A tryptophan on a loop of the target, an acyltransferase from Pseudomonadota, offers its broad ring to an antibody Fv. Here, the structures and every effect on binding are computed, not measured.

Target sequence: MTDISVGEGTTIQRNVTINGDVSIGKECLLAPNIFISSTSHVHDRYAGVSIREQERRITRDDFLANYNKPILIGDDVWIGANAVIMPGVKIGSHSVVGANSVVTRDVPVGAIVVGGPAKIIKFRFGFEGV

Starting Fv: VH: QVQLVQSGAEVVKPGASVKVSCKASGYDIIFYMMHWVRQAPGQGLEWIGSIDSLLMFENYAQKFQGRATLTVDTSISTAYMELSRLRSDDTAVYYCTRSEGPEYGGMDVWGKGTTVTVSS VL: DIVMTQTPLSLSVTPGQPASISCKSSQSLVRSNGDNLLSWYLQKPGQSPQSLIYKASNRSSGVPDRFSGSGSGTDFTLKISRVEAEDVGVYYCGQHRAWPYTFGSGTKVEIK

In silico complex, binder last:
Amino acid sequence: MTDISVGEGTTIQRNVTINGDVSIGKECLLAPNIFISSTSHVHDRYAGVSIREQERRITRDDFLANYNKPILIGDDVWIGANAVIMPGVKIGSHSVVGANSVVTRDVPVGAIVVGGPAKIIKFRFGFEGV
Amino acid sequence: QVQLVQSGAEVVKPGASVKVSCKASGYDIIFYMMHWVRQAPGQGLEWIGSIDSLLMFENYAQKFQGRATLTVDTSISTAYMELSRLRSDDTAVYYCTRSEGPEYGGMDVWGKGTTVTVSS
Amino acid sequence: DIVMTQTPLSLSVTPGQPASISCKSSQSLVRSNGDNLLSWYLQKPGQSPQSLIYKASNRSSGVPDRFSGSGSGTDFTLKISRVEAEDVGVYYCGQHRAWPYTFGSGTKVEIK
Repeated sequence: MTDISVGEGTTIQRNVTINGDVSIGKECLLAPNIFISSTSHVHDRYAGVSIREQERRITRDDFLANYNKPILIGDDVWIGANAVIMPGVKIGSHSVVGANSVVTRDVPVGAIVVGGPAKIIKFRFGFEGV
Repeated sequence: QVQLVQSGAEVVKPGASVKVSCKASGYDIIFYMMHWVRQAPGQGLEWIGSIDSLLMFENYAQKFQGRATLTVDTSISTAYMELSRLRSDDTAVYYCTRSEGPEYGGMDVWGKGTTVTVSS
Repeated sequence: DIVMTQTPLSLSVTPGQPASISCKSSQSLVRSNGDNLLSWYLQKPGQSPQSLIYKASNRSSGVPDRFSGSGSGTDFTLKISRVEAEDVGVYYCGQHRAWPYTFGSGTKVEIK
């Protein structure tokens, strides 16, 4: 149930973790120590119940439907060292994710984002305003 | 207004290290990759390595791997190149130069160069 | 490593006449988006290199329109439609398609 694809010309450096359903386009650069996971823990189904016990109580189909959100990374995306990409995020082509960022929301085409949570600080030349 | 200002000439002995600075002004250094290129007397251009402070990314030509170290201090908009275990064939002019973003445009602004002379 | 071969190695030009410099790469410089990652630089006597052309055919800011770049893949050309005295120097092509970045050996342009 892991579906990981990486496009031609993409470079992935050391200690990058890619877990779950993740699509990465062409000509990307992934710097060291990046964590990308389409899955999250079951934390909100049963009040007063531990995360481990909640995960034992649901079916695999229920888990995949509700706690696995595919990640889509476009072409020509550069992701800085130690970045974390959260479940369900779509990262637009030509975007840049700064080092040590936590990407919690979609990144528009050509955007430069930094921080945890990541925020847009600039667009690459030719991508402003869209 | 965009310019790269490099530190002054250095004369060093074989086996020593040298650290060359490159101060960026007129733009925000985190949005451009910085490259280091050298030119030995009468020779062409040779790429040493590149650094991107936003990505915390660096890459070196194989012959400089383990001898060259590139850093950036973003608080003072300054890039550095340190070259260790110097030998006479490291005598050259060392340039810093930038490129737009992760991949495009080529090297659009160059420093004036820092002459490093390795002599006993 | 991508080898960059420039021809000619030197060029002596009558003022006002055209000049043409060839740069050939050992591998294609085309990205998946169609861009050719080849640049041209001029190093005037006693100066650092300066950017002339990027992405094979785009003039850098402030570069006169007598300079033009063309080519794709592995074969690239820099043309100067009418050479002026200020154009004297060594011209380099450089690729940034793949690490390590590499340059041609240079073409010295002189006025005769």

Binder residues carry H: for the heavy chain or L: for the light, numbered sequentially along each; target residues have no prefix. That tryptophan, Trp78, initially meets H:Met33, H:Leu55 and H:Pro102. CDR-H2 makes backbone hydrogen bonds with Ala81 and Ala99, while light-chain arginines pair with Glu27 and Asp76. Each round applies its swaps to the running best.

## Round 1

What happens when H:L55V/H:E103A shortens two side chains? Predicted binding stays about level, and the start remains the running best. H:Val55 keeps leucine's packing against Trp78 and Gly80 and its backbone bond to Ala81. In CDR-H3, H:Ala103 gives up a salt bridge to Arg124 but also removes a negative charge near Asp76, effects that may cancel.

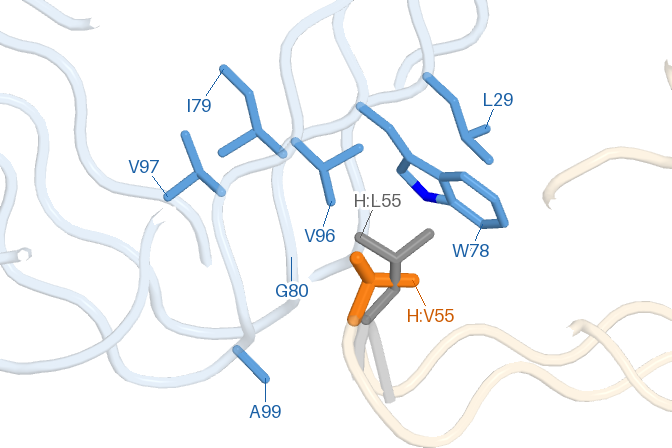
H:L55V near Trp78 and Gly80, with the old side chain gray, the new one orange and target residues blue. Each close-up shows one of several predicted models, with close polar atoms joined by dashes; the description keeps to bonds found in a majority of the models.

## Round 2

How does CDR-L1 take L:S32K? The predicted loss is large. L:Ser32 rests against Lys26, whereas the variant has no reliably modelled pose. A long, positive side chain may crowd this spot or repel Lys26.

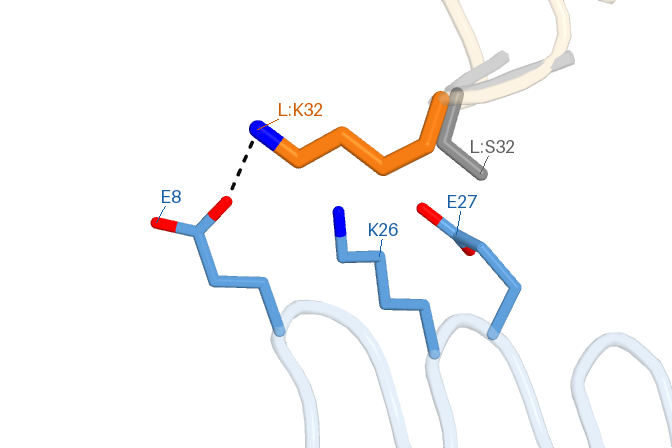
L:S32K beside Glu8, Lys26 and Glu27.

## Round 3

Does a bigger ring in CDR-H3, H:Y104W, matter? The predicted effect is roughly neutral, and the swap is not kept. H:Tyr104 only grazes Asp76 at this stage, and tryptophan finds no lasting contact.

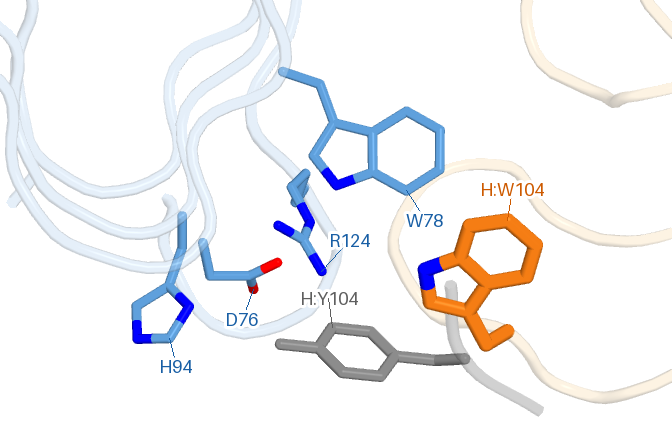
H:Y104W with Asp76, Trp78 and Arg124.

## Round 4

What comes of H:M33N/H:F57Y, in CDR-H1 and CDR-H2? The pair is predicted to weaken binding greatly. H:Met33 normally lies against Trp78, and H:Phe57 against Gln13 and Leu29. More polar replacements may suit this packing poorly, but without a trustworthy pose or separate tests, neither can be blamed alone.

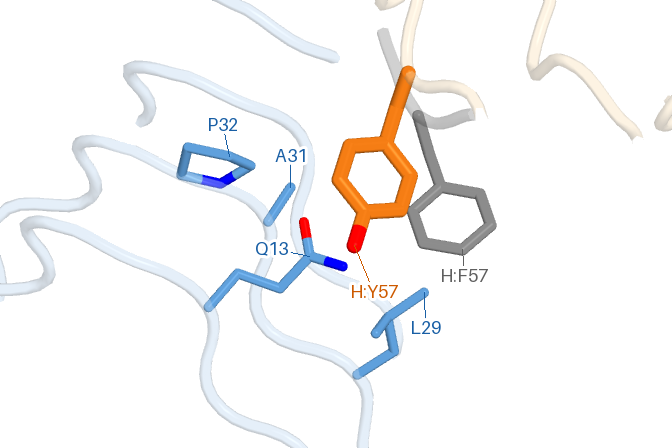
H:F57Y, overlaid on the earlier pose, near Gln13 and Leu29.

## Round 5

How do two new tyrosines, H:F31Y/H:P102Y, fare? They bring a predicted gain and become the running best. In CDR-H1, H:Tyr31 touches Ile112, Ile121 and Lys122 just as phenylalanine does. H:Tyr102 retains proline's contacts with Trp78, Val96 and Arg124, reaches Ile112, and adds a backbone hydrogen bond to Arg124. Fuller coverage of this largely nonpolar patch is a plausible reason, though the swaps are tested together.

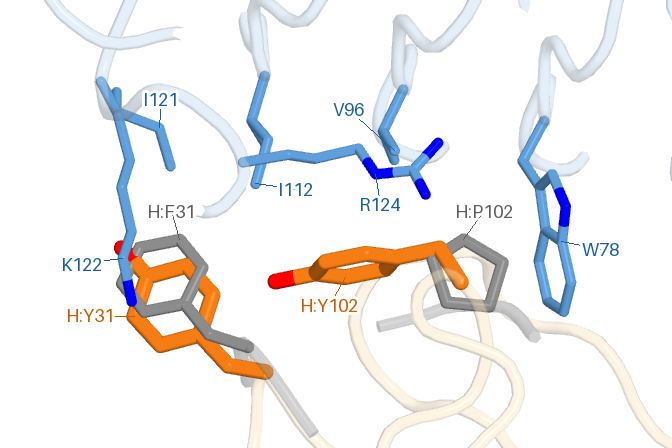
H:P102Y and H:F31Y among Trp78, Val96, Ile112, Lys122 and Arg124.

## Round 6

What follows from H:Y31E/L:N33S/L:W99F? The predicted effect is positive, and all three carry forward. H:Glu31 trades ring packing for a salt bridge to Lys122. Neither L:Asn33 nor L:Ser33 holds a steady contact, but neighboring L:Ser32 gains a hydrogen bond to Glu27. In CDR-L3, L:Phe99 loses tryptophan's faint touch on Leu29. The credit belongs to the set.

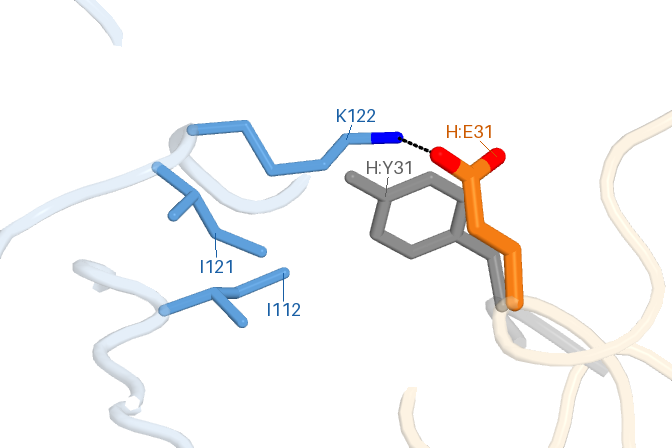
H:Y31E beside Ile112, Ile121 and Lys122.

## Round 7

Where does H:M56W/H:G101S/L:R97T lead? This variant is predicted to bind worse. H:Trp56 keeps methionine's contact with Ala99 and adds Asn100, while H:Ser101 settles against Trp78, which glycine only brushes. However, L:Thr97 loses arginine's salt bridge to Glu27. That charge pair may be worth more than the added contacts.

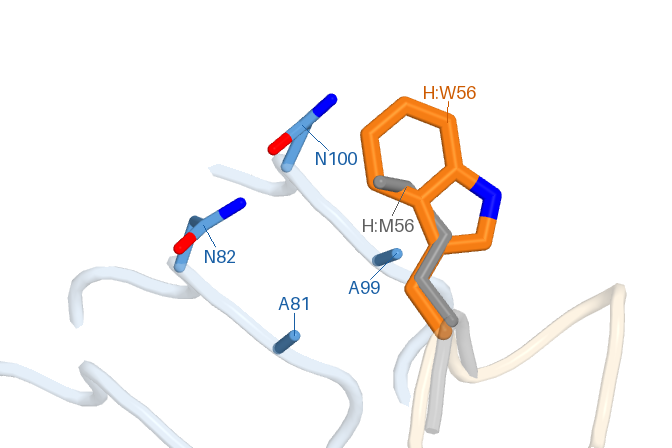
H:M56W near Ala99 and Asn100.

## Round 8

What does H:D52H/H:Y102V/H:Y104P do? Its predicted effect is strongly negative. H:His52 meets Trp78 more fully than aspartate does, but H:Val102, though touching Asp76, loses Val96, Ile112 and the backbone bond to Arg124. In the running best, H:Tyr104 now packs and hydrogen-bonds with Asp76 and Trp78, and proline does neither. Removing both CDR-H3 rings probably outweighs the new packing.

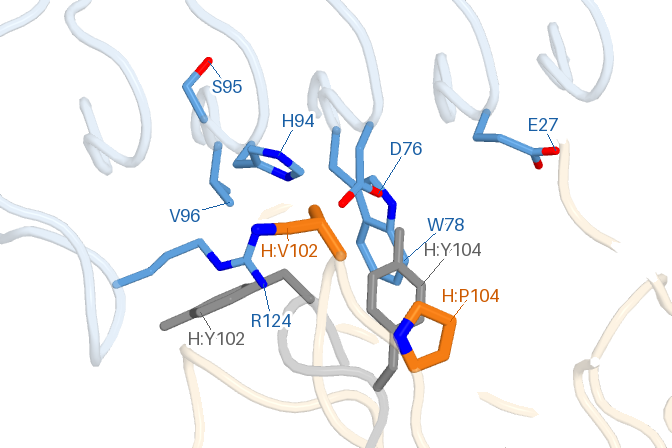
H:Y102V and H:Y104P with Asp76, Trp78, Val96 and Arg124.

## Round 9

How does H:L55M, one nonpolar residue for another, turn out? It is predicted to weaken binding sharply, and no dependable pose emerges. H:Leu55 sits against Trp78 and Gly80 while its backbone bonds to Ala81. Since valine is tolerated in round 1, this spot may need a compact, branched side chain instead of methionine's longer one.

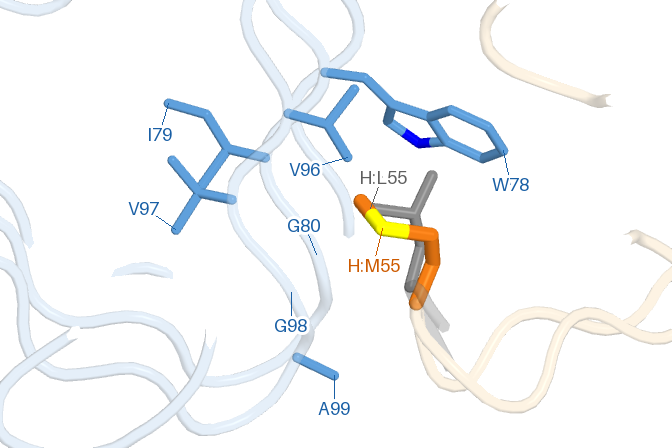
H:L55M among Trp78, Ile79, Gly80 and Val96.

## Round 10

What if H:E31F/H:Y102P restores two starting residues? The result is a predicted loss. H:Phe31 exchanges the salt bridge for its former packing on Ile112, Ile121 and Lys122. H:Pro102 holds only Trp78, while H:Tyr104 lets go of that ring and H:Glu103 loses a hydrogen bond to the Phe125 backbone. This suggests that H:Tyr102 also helps position its neighbors.

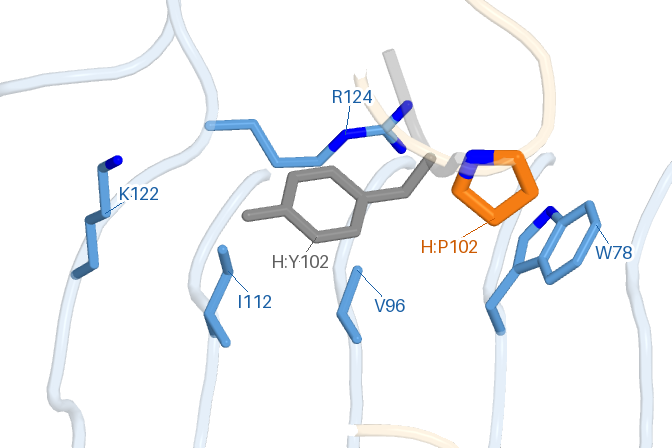
H:Y102P near Trp78, Val96, Ile112 and Arg124.

## Round 11

How does CDR-H2 respond to H:L54Y/H:F57D? The design is predicted to bind far worse and cannot be placed with confidence. H:Leu54 normally fits against Gly98 and bonds backbone to backbone with Ala99, while H:Phe57 covers Leu29. A bulky ring might disrupt that close approach, and aspartate would put a charge against a nonpolar side chain.

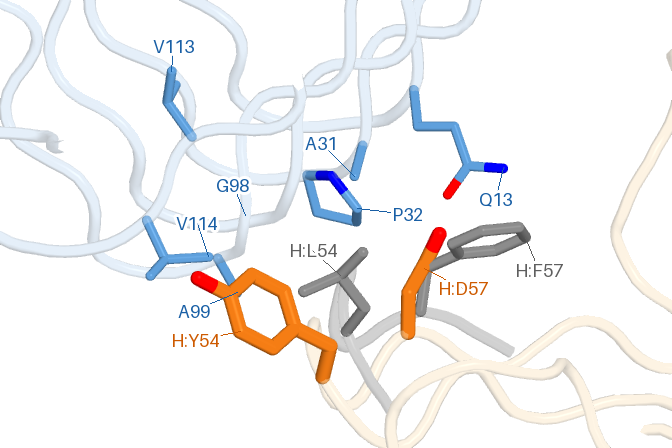
H:L54Y and H:F57D, overlaid on the earlier pose, with Gln13, Gly98 and Ala99.

## Round 12

What is the effect of H:G101K/L:S32F/L:R97G? A large predicted loss follows, with the pose left uncertain. The swaps remove both the serine that hydrogen-bonds to Glu27 and an arginine that pairs with it, and put a long lysine where glycine skims Trp78. Lost polar contacts and crowding could each contribute.

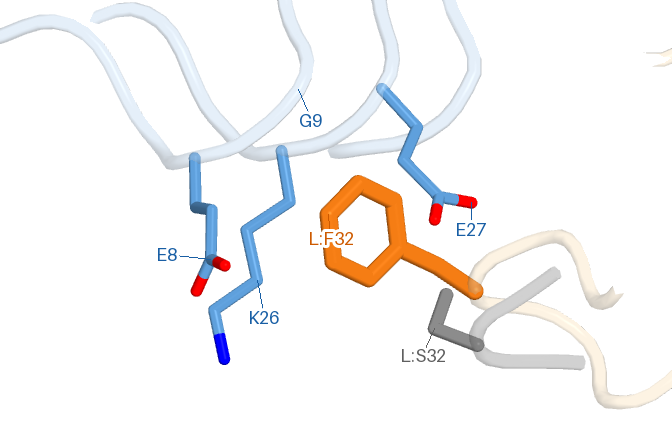
L:S32F, overlaid on the earlier pose, beside Lys26 and Glu27.

## Round 13

Does H:D52L in CDR-H2 change anything? It is predicted to strengthen binding and joins the running best. Aspartate hardly reaches Trp78, whereas leucine packs against it, and the H:Glu58 backbone gains a hydrogen bond to Gln13. A nonpolar neighbor probably suits the indole ring better than a charge that is costly to shield from water.

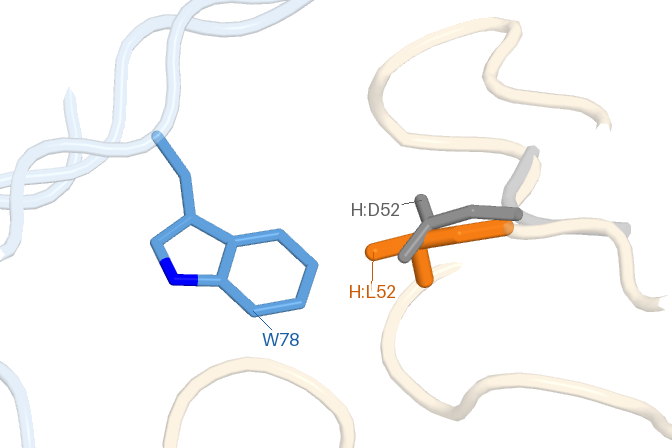
H:D52L next to Trp78.

## Round 14

What happens when H:E31Y brings tyrosine back? Predicted binding is about unchanged, so glutamate stays. Packing against Ile121 and Lys122 replaces the Lys122 salt bridge, apparently an even trade. This cautions against crediting round 6 to H:Glu31 alone.

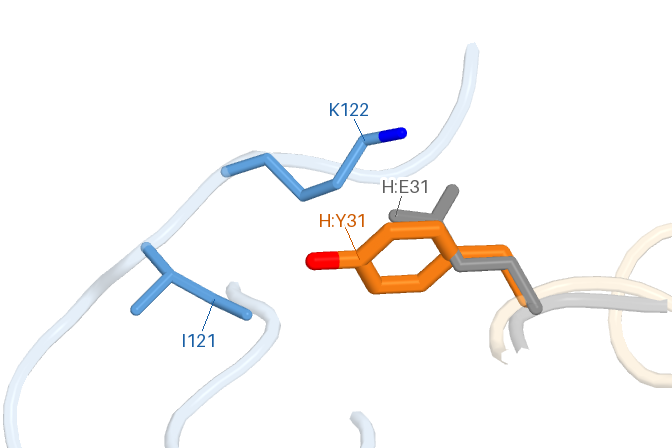
H:E31Y beside Ile121 and Lys122.

## Round 15

How does H:L54F/H:Y102V/H:E103V fare? The predicted effect is heavily negative, and no reliable pose is found. A ring again replaces leucine beside Gly98, H:Tyr102's broad side chain is gone, and H:Val103 cannot form a salt bridge with Arg124. Alanine at H:103 is tolerated in round 1, which casts suspicion on the other two swaps, although the surrounding design has since changed.

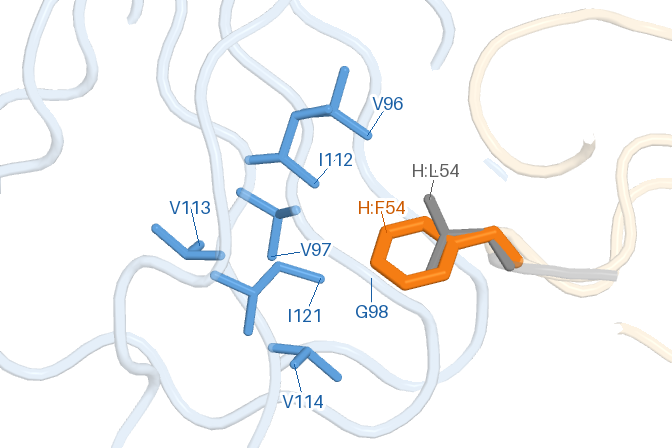
H:L54F among Val96, Gly98, Ile112 and Val114.

## What the target asks of a binder

The overall best is the round 13 design, which carries H:F31E/H:D52L/H:P102Y/L:N33S/L:W99F and is predicted to bind far better than the start, with a confidently modelled interface.

Final Fv: VH: QVQLVQSGAEVVKPGASVKVSCKASGYDIIEYMMHWVRQAPGQGLEWIGSILSLLMFENYAQKFQGRATLTVDTSISTAYMELSRLRSDDTAVYYCTRSEGYEYGGMDVWGKGTTVTVSS VL: DIVMTQTPLSLSVTPGQPASISCKSSQSLVRSSGDNLLSWYLQKPGQSPQSLIYKASNRSSGVPDRFSGSGSGTDFTLKISRVEAEDVGVYYCGQHRAFPYTFGSGTKVEIK

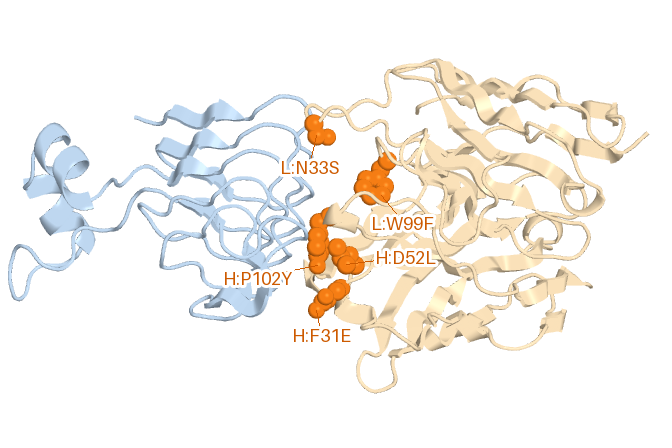
The final complex, with the target pale blue, the binder pale orange and side chains that differ from the start as orange spheres.

The predictions favor surrounding Trp78 with nonpolar and aromatic side chains: H:Met33, H:Leu52, H:Leu55, H:Tyr102 and H:Tyr104, with H:Tyr102 also reaching Val96 and Ile112. In CDR-H2, they favor branched aliphatic residues at H:54 and H:55, whose backbones bond to Ala99 and Ala81, and phenylalanine at H:57 against Leu29.

Around this core, they favor polar partners: L:Arg31, L:Ser32 and L:Arg97 for Glu27, and L:Arg31 also for Asp76. H:Glu103 pairs with Arg124 but may be replaceable, and H:31 accepts either glutamate or tyrosine beside Lys122.

The clearest things to avoid are methionine at H:55 and lysine at L:32, each a large predicted loss on its own. Combined swaps also argue, less directly, against rings at H:54, more polar residues at H:33 or H:57, shrinking H:Tyr102, and giving up L:Arg97.